# Designing a minibinder against gamma-aminobutyraldehyde dehydrogenase

The target is bacterial gamma-aminobutyraldehyde dehydrogenase, possibly just one domain of it. The site centers on an exposed β-strand, flanked by loops and the end of a helix.

Target sequence: MQTQLLIEGKLVTGEGEKQPVYNPATGELLLEIAEASAAQVDAAVQAADRAFVVWGQTTPKTRAECLLKLADAIEAHGEDFARLESLNCGKPLHCALGDEIPAVVDVFRFFAGAARCLNGLAAGEYLDGHTSMIRRDPVGVVASIAPWNYPLMMAAWKLAPALAAGNCVVIKPSEITPLTALKLGELAKDIFPAGVLNVLFGRGKTVGDPLTGHEKVRMVSLTGSIATGGTYHRPYGILH

Starting binder, 79 residues: MKEVVFELGDGTRITISRNEDDPDLLDVVVQDKDGNIWRYQVEISPFDDNMVMFFIPLPGGRIILITVFFDKDDKFRFQ

Computed backbone of the complex, before any changes:
Amino acid sequence: MQTQLLIEGKLVTGEGEKQPVYNPATGELLLEIAEASAAQVDAAVQAADRAFVVWGQTTPKTRAECLLKLADAIEAHGEDFARLESLNCGKPLHCALGDEIPAVVDVFRFFAGAARCLNGLAAGEYLDGHTSMIRRDPVGVVASIAPWNYPLMMAAWKLAPALAAGNCVVIKPSEITPLTALKLGELAKDIFPAGVLNVLFGRGKTVGDPLTGHEKVRMVSLTGSIATGGTYHRPYGILH
Amino acid sequence: MKEVVFELGDGTRITISRNEDDPDLLDVVVQDKDGNIWRYQVEISPFDDNMVMFFIPLPGGRIILITVFFDKDDKFRFQ
Repeated sequence: MQTQLLIEGKLVTGEGEKQPVYNPATGELLLEIAEASAAQVDAAVQAADRAFVVWGQTTPKTRAECLLKLADAIEAHGEDFARLESLNCGKPLHCALGDEIPAVVDVFRFFAGAARCLNGLAAGEYLDGHTSMIRRDPVGVVASIAPWNYPLMMAAWKLAPALAAGNCVVIKPSEITPLTALKLGELAKDIFPAGVLNVLFGRGKTVGDPLTGHEKVRMVSLTGSIATGGTYHRPYGILH
Repeated sequence: MKEVVFELGDGTRITISRNEDDPDLLDVVVQDKDGNIWRYQVEISPFDDNMVMFFIPLPGGRIILITVFFDKDDKFRFQ
């Protein structure tokens, strides 16, 4: 299994404490992964900041080609990604392979097209144009904190629009479900220029806080969930 | 969970909750390390696939991008 961080185009071992990674369906310990040190968090943000000077001024064509290459690489490794997602998230393999991986590939391909059409509302249409807006101009370094429940899909939704717009990204997956994001970093190493995408690993306090509090981070992407405490349940489902 | 709270490494705290009077609104409270408070409301679209995304611009030009998921029970309420 790929366990190295991606920092400035290089796969590197974390310098921090080893953290256990489990299969939630079986309780099995899969492996231990060393988290990023504070110095490695700083190095990733600095690398992204340097890479932005060039990447932020690339043509939409160049960014689209990189996103399509990543989509193709994910598709070519689709069984491996599906097995890792099933193993680390506890979801059924046939759901990951049949539904999630094709949807992830589609997200990257959609935003490859959107990179060339950012004058329009293509990204807004896909993301519901009522209450959200996709920024069309790059801002710089984006820190992305991904949730555990859809590790690869949420990574795709955080990465694809940010990279398409010309931002550079430092992403930290949830420490309980890091495996597909780390594999994504391995594939991306030879696709994007050094520092454009960086992938860290670690706990919220030791890696997340230095990342989200870093002075060079211009945008922080966060994900959460809200539920009501109500007892009302509708028997009828909602169609899209 | 009736609210979600994010605490950033610079001391910024963001609290997001359902509006008590309007189920189609989210209340957003941002507090910085100095205790300054900003309040926002965000409309929830019935066309979302259980999620909404929005930007919160902060003083100093920093931007927070929030993605919020709703459970199935909350999704039924947004029709």

All structures and outcomes here come from computation, and no affinity has been measured.

Initially, the binder's strand 6 pairs with the target backbone from Arg218 to Ile226, while strand 1 lays Val4, Phe6 and Leu8 against the target. Residues numbered above 100 are always the target's, and the rest are the binder's. Each mutant carries two substitutions and is compared with the current lead, which begins as the starting binder. Substitutions carry forward only when a mutant takes the lead.

## Strand 1, Arg62 and their surroundings

Bottom line on L8K with R62F: much poorer predicted binding. Leu8 packs against the target's Thr212 and Leu222, whereas lysine keeps only Thr212, adding a hydrogen bond to its backbone. Phe62 trades arginine's bond to that backbone for packing on Val217, Arg218 and Val220. The binder shifts, and the lost hydrophobic cover on Leu222 may contribute.

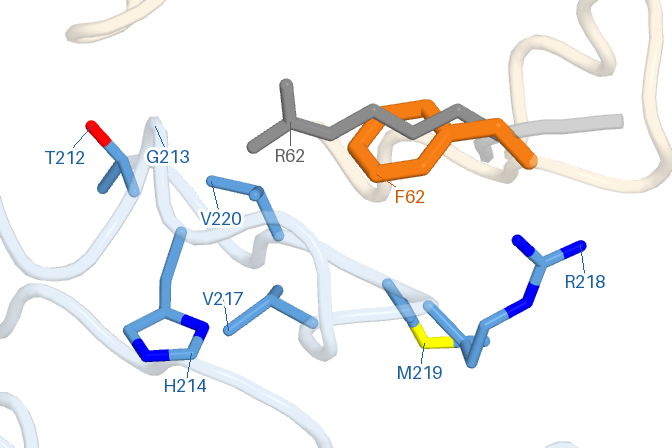
R62F near Thr212, Val217, Arg218 and Val220, with the old side chain gray, the new one orange and target residues blue. Each close-up shows one of several predicted models, with close polar atoms joined by dashes; the text follows the consensus of the predictions, so the two can differ.

Modeling suggests that, with F6Y and F70D, the binder loses affinity. Tyr6 still packs on Leu222 and Thr223 but meets Gly224 through a hydrogen bond, and Asp70 grazes Ala227 instead of Ile226. The pose moves. Both substitutions add polarity, which may suit this greasy surface poorly.

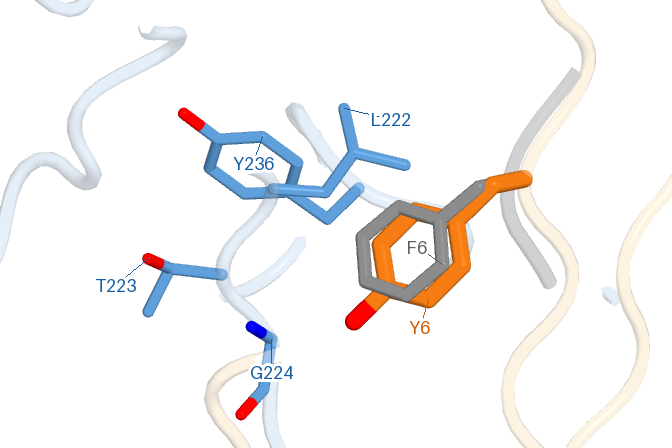
F6Y beside the target's Leu222, Thr223 and Gly224.

The computed verdict on D49L with R62Q is detrimental. Position 49 goes from no stable contact to brushing Gly129. In the shifted pose, Gln62 bonds to the backbone of Val217 instead of Thr212, perhaps a poor replacement for arginine's reach to the helix end.

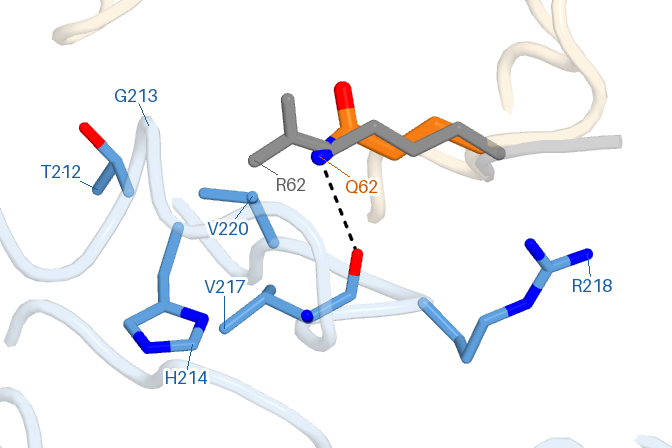
R62Q near the target's Thr212 and Val217.

For the I14K and S45A mutant, predicted binding deteriorates sharply, and the model cannot place the binder reliably. Ile14 only skims Leu222, and Ser45 has no lasting contact, so the contacts explain little. Lysine may disturb the binder's own hydrophobic packing.

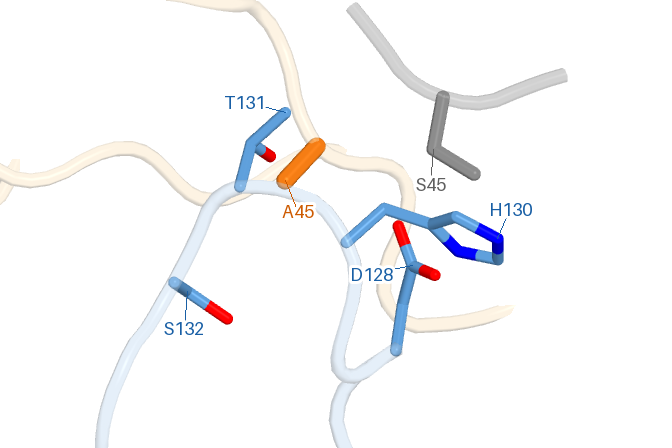
S45A laid onto the earlier pose, near the target's Asp128, His130, Thr131 and Ser132.

With E43Y and M53Y included, the binder is expected to underperform the current lead. Position 43 stays clear of the target, while Tyr53 packs on Ser132 where methionine grazed Leu127. The bulkier ring may drive the accompanying shift, but the contacts show no obvious penalty.

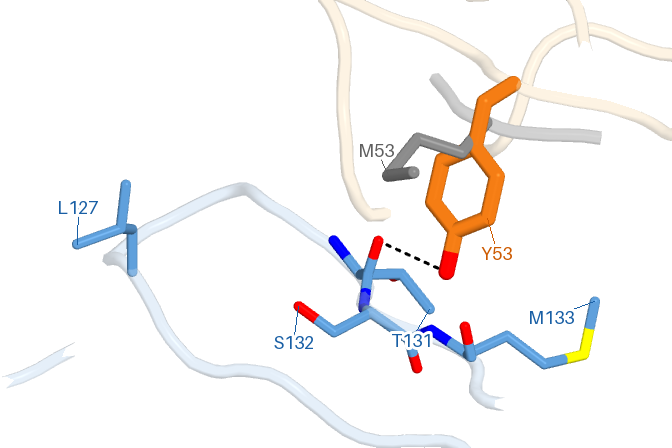
M53Y among the target's Leu127, Thr131, Ser132 and Met133.

Here is the call for F6I with D73L: predicted binding is down. Phe6 spans Leu222, Thr223 and Gly224, but isoleucine reaches only Leu222. Leu73 gives up aspartate's hydrogen bond and packing with His233. As the binder moves, Leu8 also leaves Thr212 and Leu222, so several losses could contribute.

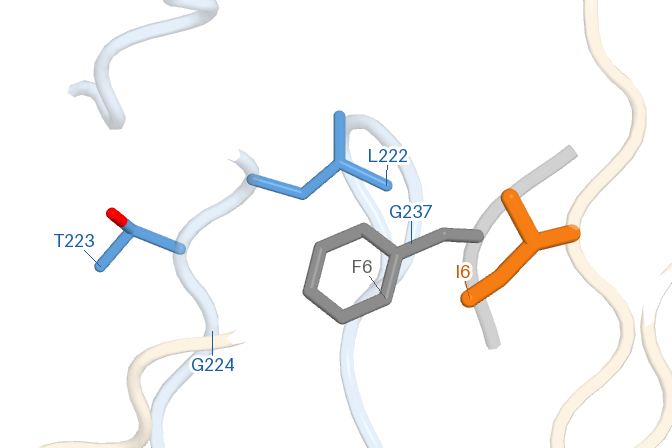
F6I beside the target's Leu222, Thr223 and Gly224.

Bottom line on F6V with F47H: far poorer predicted binding, with no trustworthy pose. Phe47 has no stable target contact to lose. That makes valine the likelier cause, since it is too short to cover the stretch under Phe6.

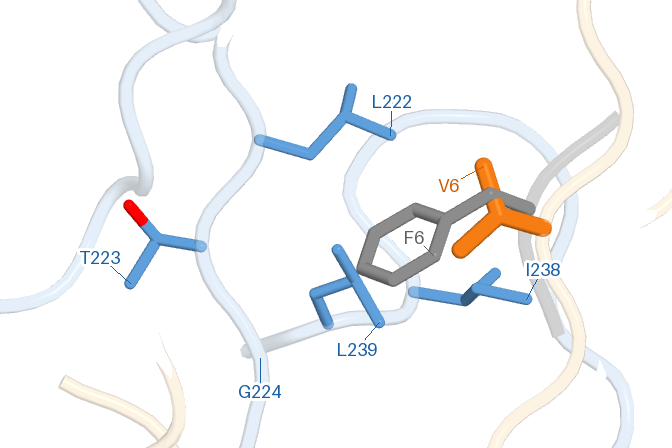
F6V with the target's Leu222, Thr223 and Gly224.

## Strand 6 and the C-terminal tail

Modeling suggests that, with D74L and F76L, the binder retains its affinity. The pose shifts, but neither loop position holds onto the target before or after, which fits the neutral result.

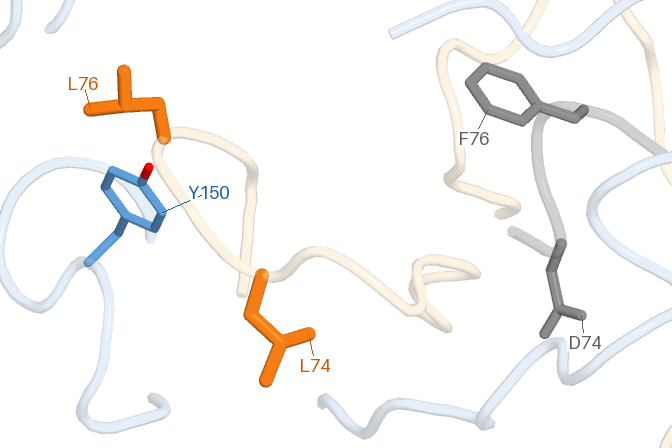
D74L and F76L near the target's Tyr150, with the old binder laid onto the new pose.

The computed verdict on D71S with F78Y is beneficial, and this mutant becomes the current lead. Asp71 packs on Ala227, whereas Ser71, in an adjusted pose, makes backbone hydrogen bonds with Ile226 and Thr228. Position 78 has no stable contact either way. A small, uncharged residue may let the strand pairing extend, though its effect is not isolated.

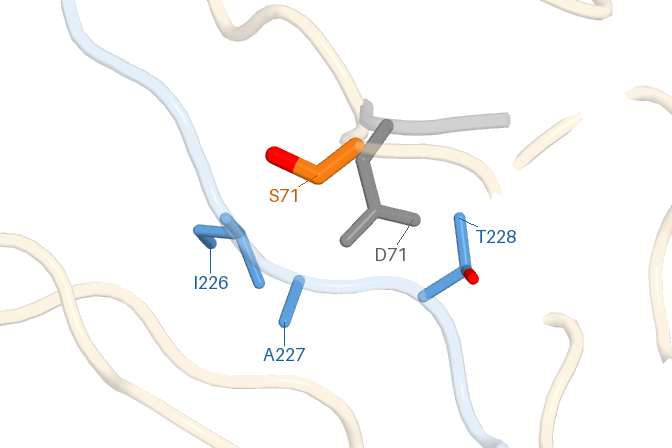
D71S beside the target's Ile226, Ala227 and Thr228.

For the I64W and F70I mutant, predicted binding deteriorates badly, leaving no reliable placement. Ile64 packs on Val220 within the paired strands, while Phe70 only brushes Ile226 and Thr228. Tryptophan may simply be too large for position 64.

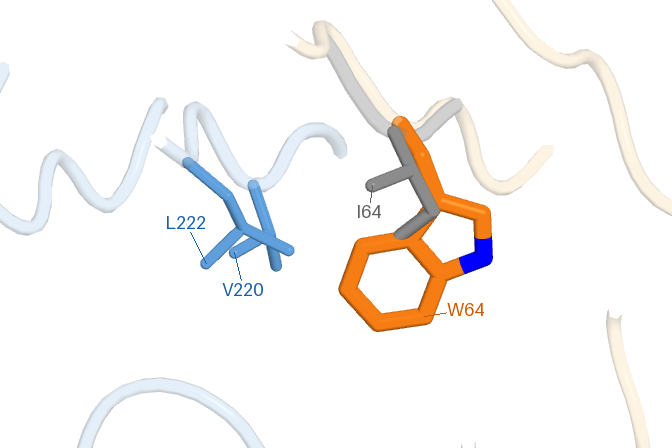
I64W next to the target's Val220 and Leu222.

With V68I and F70W included, the binder is expected to track the current lead closely. Ile68 keeps valine's contact with Ile226 and exchanges Ser225 for Gly224. Trp70 remains at the margin of Ile226, so the extra bulk seems to add little.

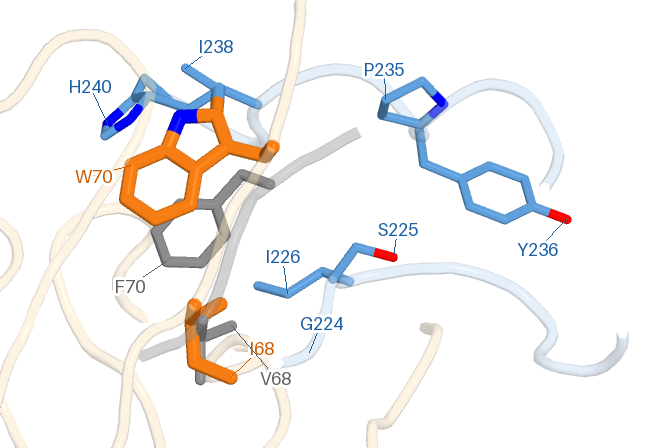
V68I and F70W near the target's Gly224, Ser225 and Ile226.

## Along the target's edge strand

Here is the call for F6L with D48N: predicted binding is far down. Leu6 keeps Leu222 but misses Thr223 and Gly224, and Asn48 loses aspartate's faint contact with His130 and Thr131. The binder shifts, pulling Arg18 off Ile226 and Ile66 off Leu222. Hydrophobicity alone seems insufficient at position 6.

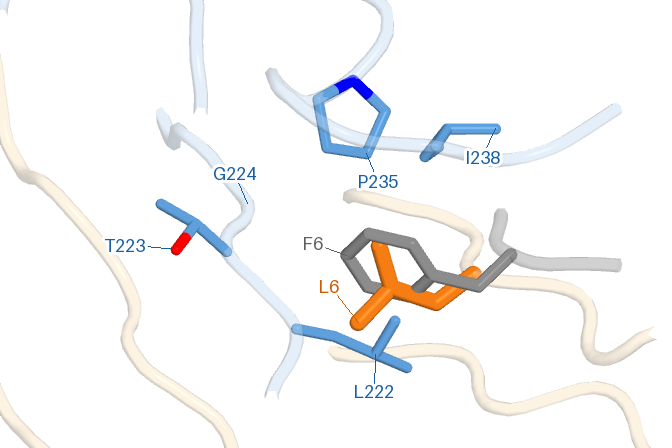
F6L against the target's Leu222, Thr223 and Gly224.

Bottom line on K2N with I63A: poorer predicted binding. Position 2 is peripheral before and after. Ala63 preserves the backbone bonds to Arg218 and Val220 but loses Met219, and Ile64 comes off Val220. Strand pairing apparently needs side-chain packing to support it.

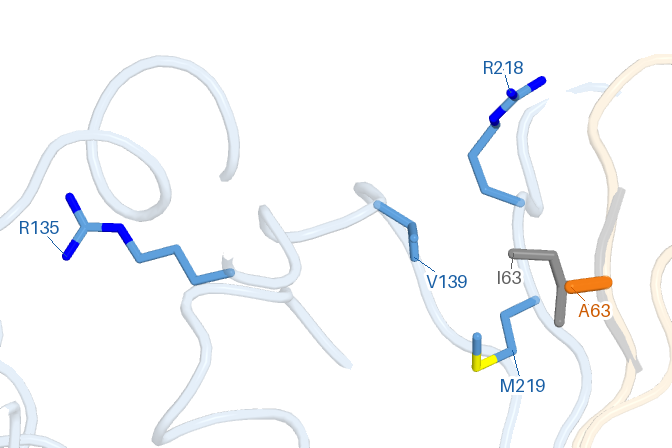
I63A near the target's Arg135, Arg218 and Met219.

Modeling suggests that, with M1G and L65E, the binder gains affinity, making this the current lead. Met1 has been only grazing Ile226 and Ala227, but Gly1 forms a backbone hydrogen bond with Ala227. Glu65 keeps leucine's backbone pairing and its packing on Met219 and Ser221, and adds a hydrogen bond to Ser221. Either new bond could outweigh the packing lost at Arg18, Ile66 and Thr67.

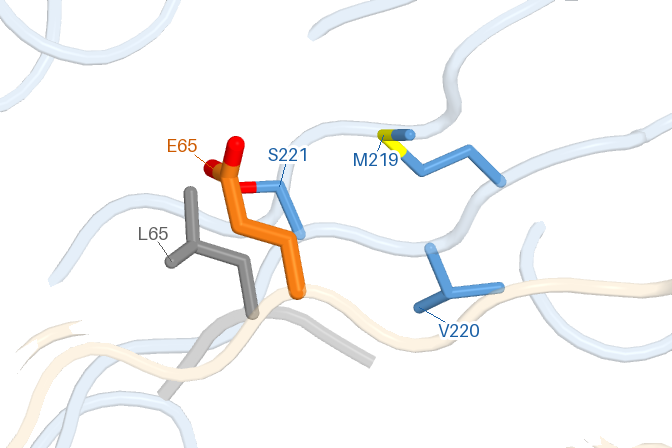
L65E alongside the target's Met219, Val220 and Ser221.

## The flanks and strand 1

The computed verdict on F55R with V68I is inconsequential. Arg55 keeps phenylalanine's contact with Met219 but loses Arg135, and Ile68 again exchanges Ser225 for Gly224. The pose shifts, and Asp48 stops packing on His130. Arginine's long aliphatic stem may partly stand in for the ring.

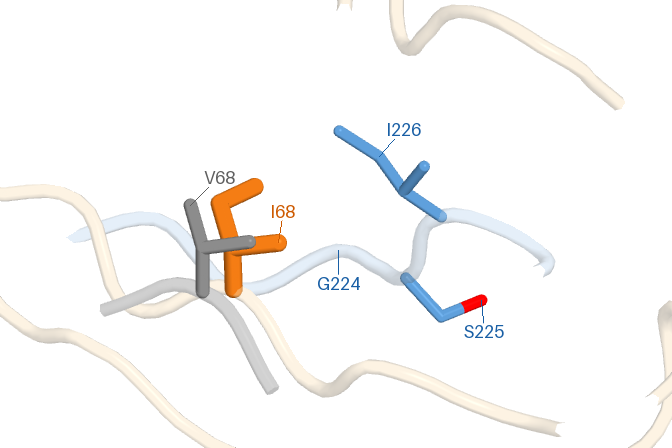
V68I beside the target's Gly224, Ser225 and Ile226.

For the D48K and R77D mutant, predicted binding persists about unchanged. Asp48 now packs on Gly129 through Thr131 and hydrogen-bonds to His130 and Thr131, while lysine merely skims Gly129, His233 and Arg234. Position 77 stays marginal. In the altered pose, Arg18 regains Ile226 and Phe76 makes a backbone bond to Ser225, which may compensate.

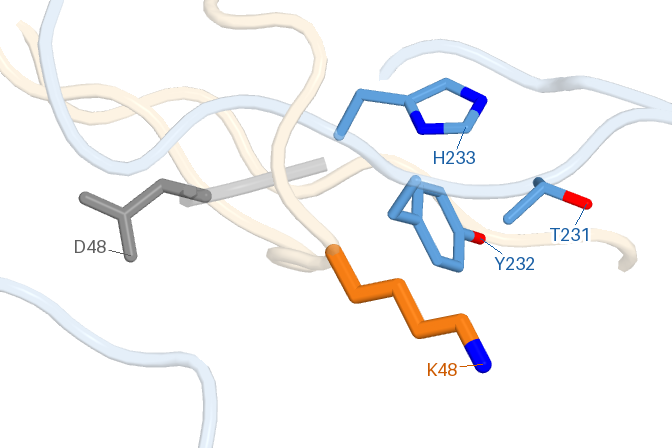
D48K near the target's Thr231, Tyr232 and His233, with the old binder laid onto the new pose.

With V4Y and F55A included, the binder is expected to fall far behind the current lead. Tyr4 packs on Gly224 instead of valine's partner Ile226, and Ala55 reaches neither Arg135 nor Met219. The binder shifts, and giving up two hydrophobic contacts together plausibly explains the drop.

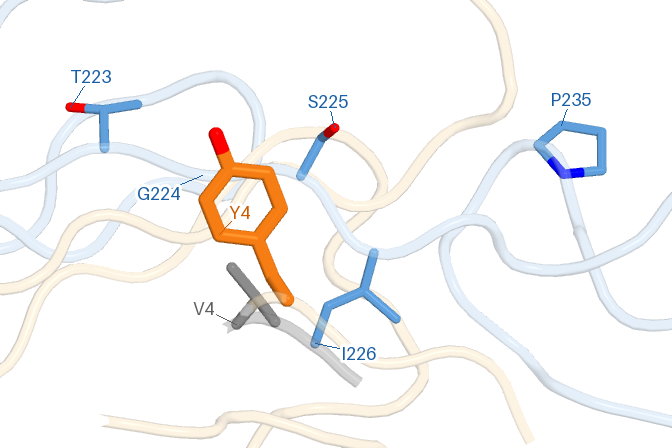
V4Y near the target's Gly224, Ser225 and Ile226.

Here is the call for F6L with Q79M: predicted binding is down. Leu6 again loses Thr223 and Gly224, and Met79 drops glutamine's light touch on Tyr150. The pose moves, taking Asp48 off His130 and Phe55 off Arg135. The recurring loss at position 6 is the likelier cause.

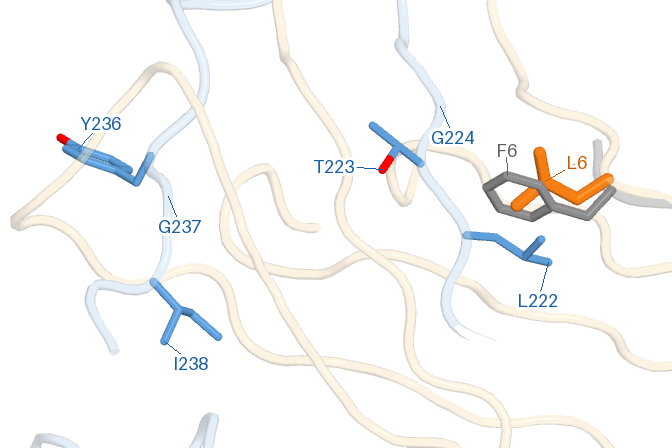
F6L near the target's Leu222, Thr223 and Gly224.

## What this target wants

The best design carries M1G, L65E, D71S and F78Y. Its modelled interface is confident, and it is predicted to bind far better than the starting binder.

Final sequence: GKEVVFELGDGTRITISRNEDDPDLLDVVVQDKDGNIWRYQVEISPFDDNMVMFFIPLPGGRIIEITVFFSKDDKFRYQ

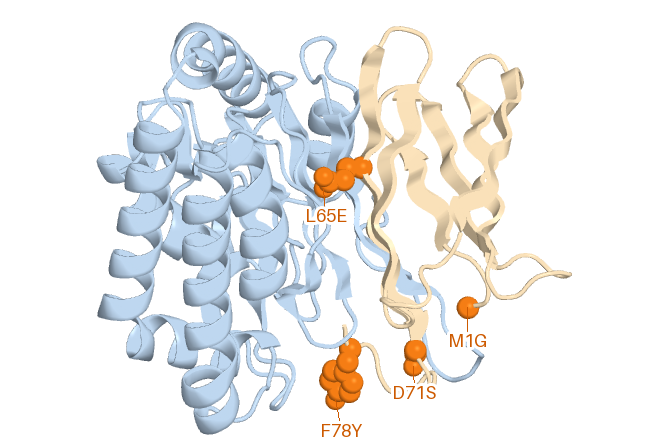
The final complex, with the target pale blue, the binder pale orange and side chains that differ from the start as orange spheres.

The predictions favor continuous backbone pairing with the target's edge strand through binder positions 63, 65, 67, 69 and 71. Around it they favor moderately sized hydrophobes: Ile63 on Met219, Ile64 on Val220, Leu8 on Leu222, and Val4 plus valine or isoleucine at 68 on Ile226. Phe69 covers Met154 and Thr223. Phe6 looks especially important, since every mutant replacing it does worse, although each also carries another substitution.

The favored polar contacts are Arg62 with the backbone around Thr212 and Glu65 with Ser221. Small residues at 1 and 71 appear to help close backbone contact near Ala227. Position 55 seems to need enough length to reach Met219, while 74, 76 and 77 look tolerant.

The predictions argue against shrinking 6 or 63, placing bulky rings at 4 or 64, putting lysine at 8 or 14, and replacing Arg62. Because substitutions come in pairs, each of these preferences remains an inference.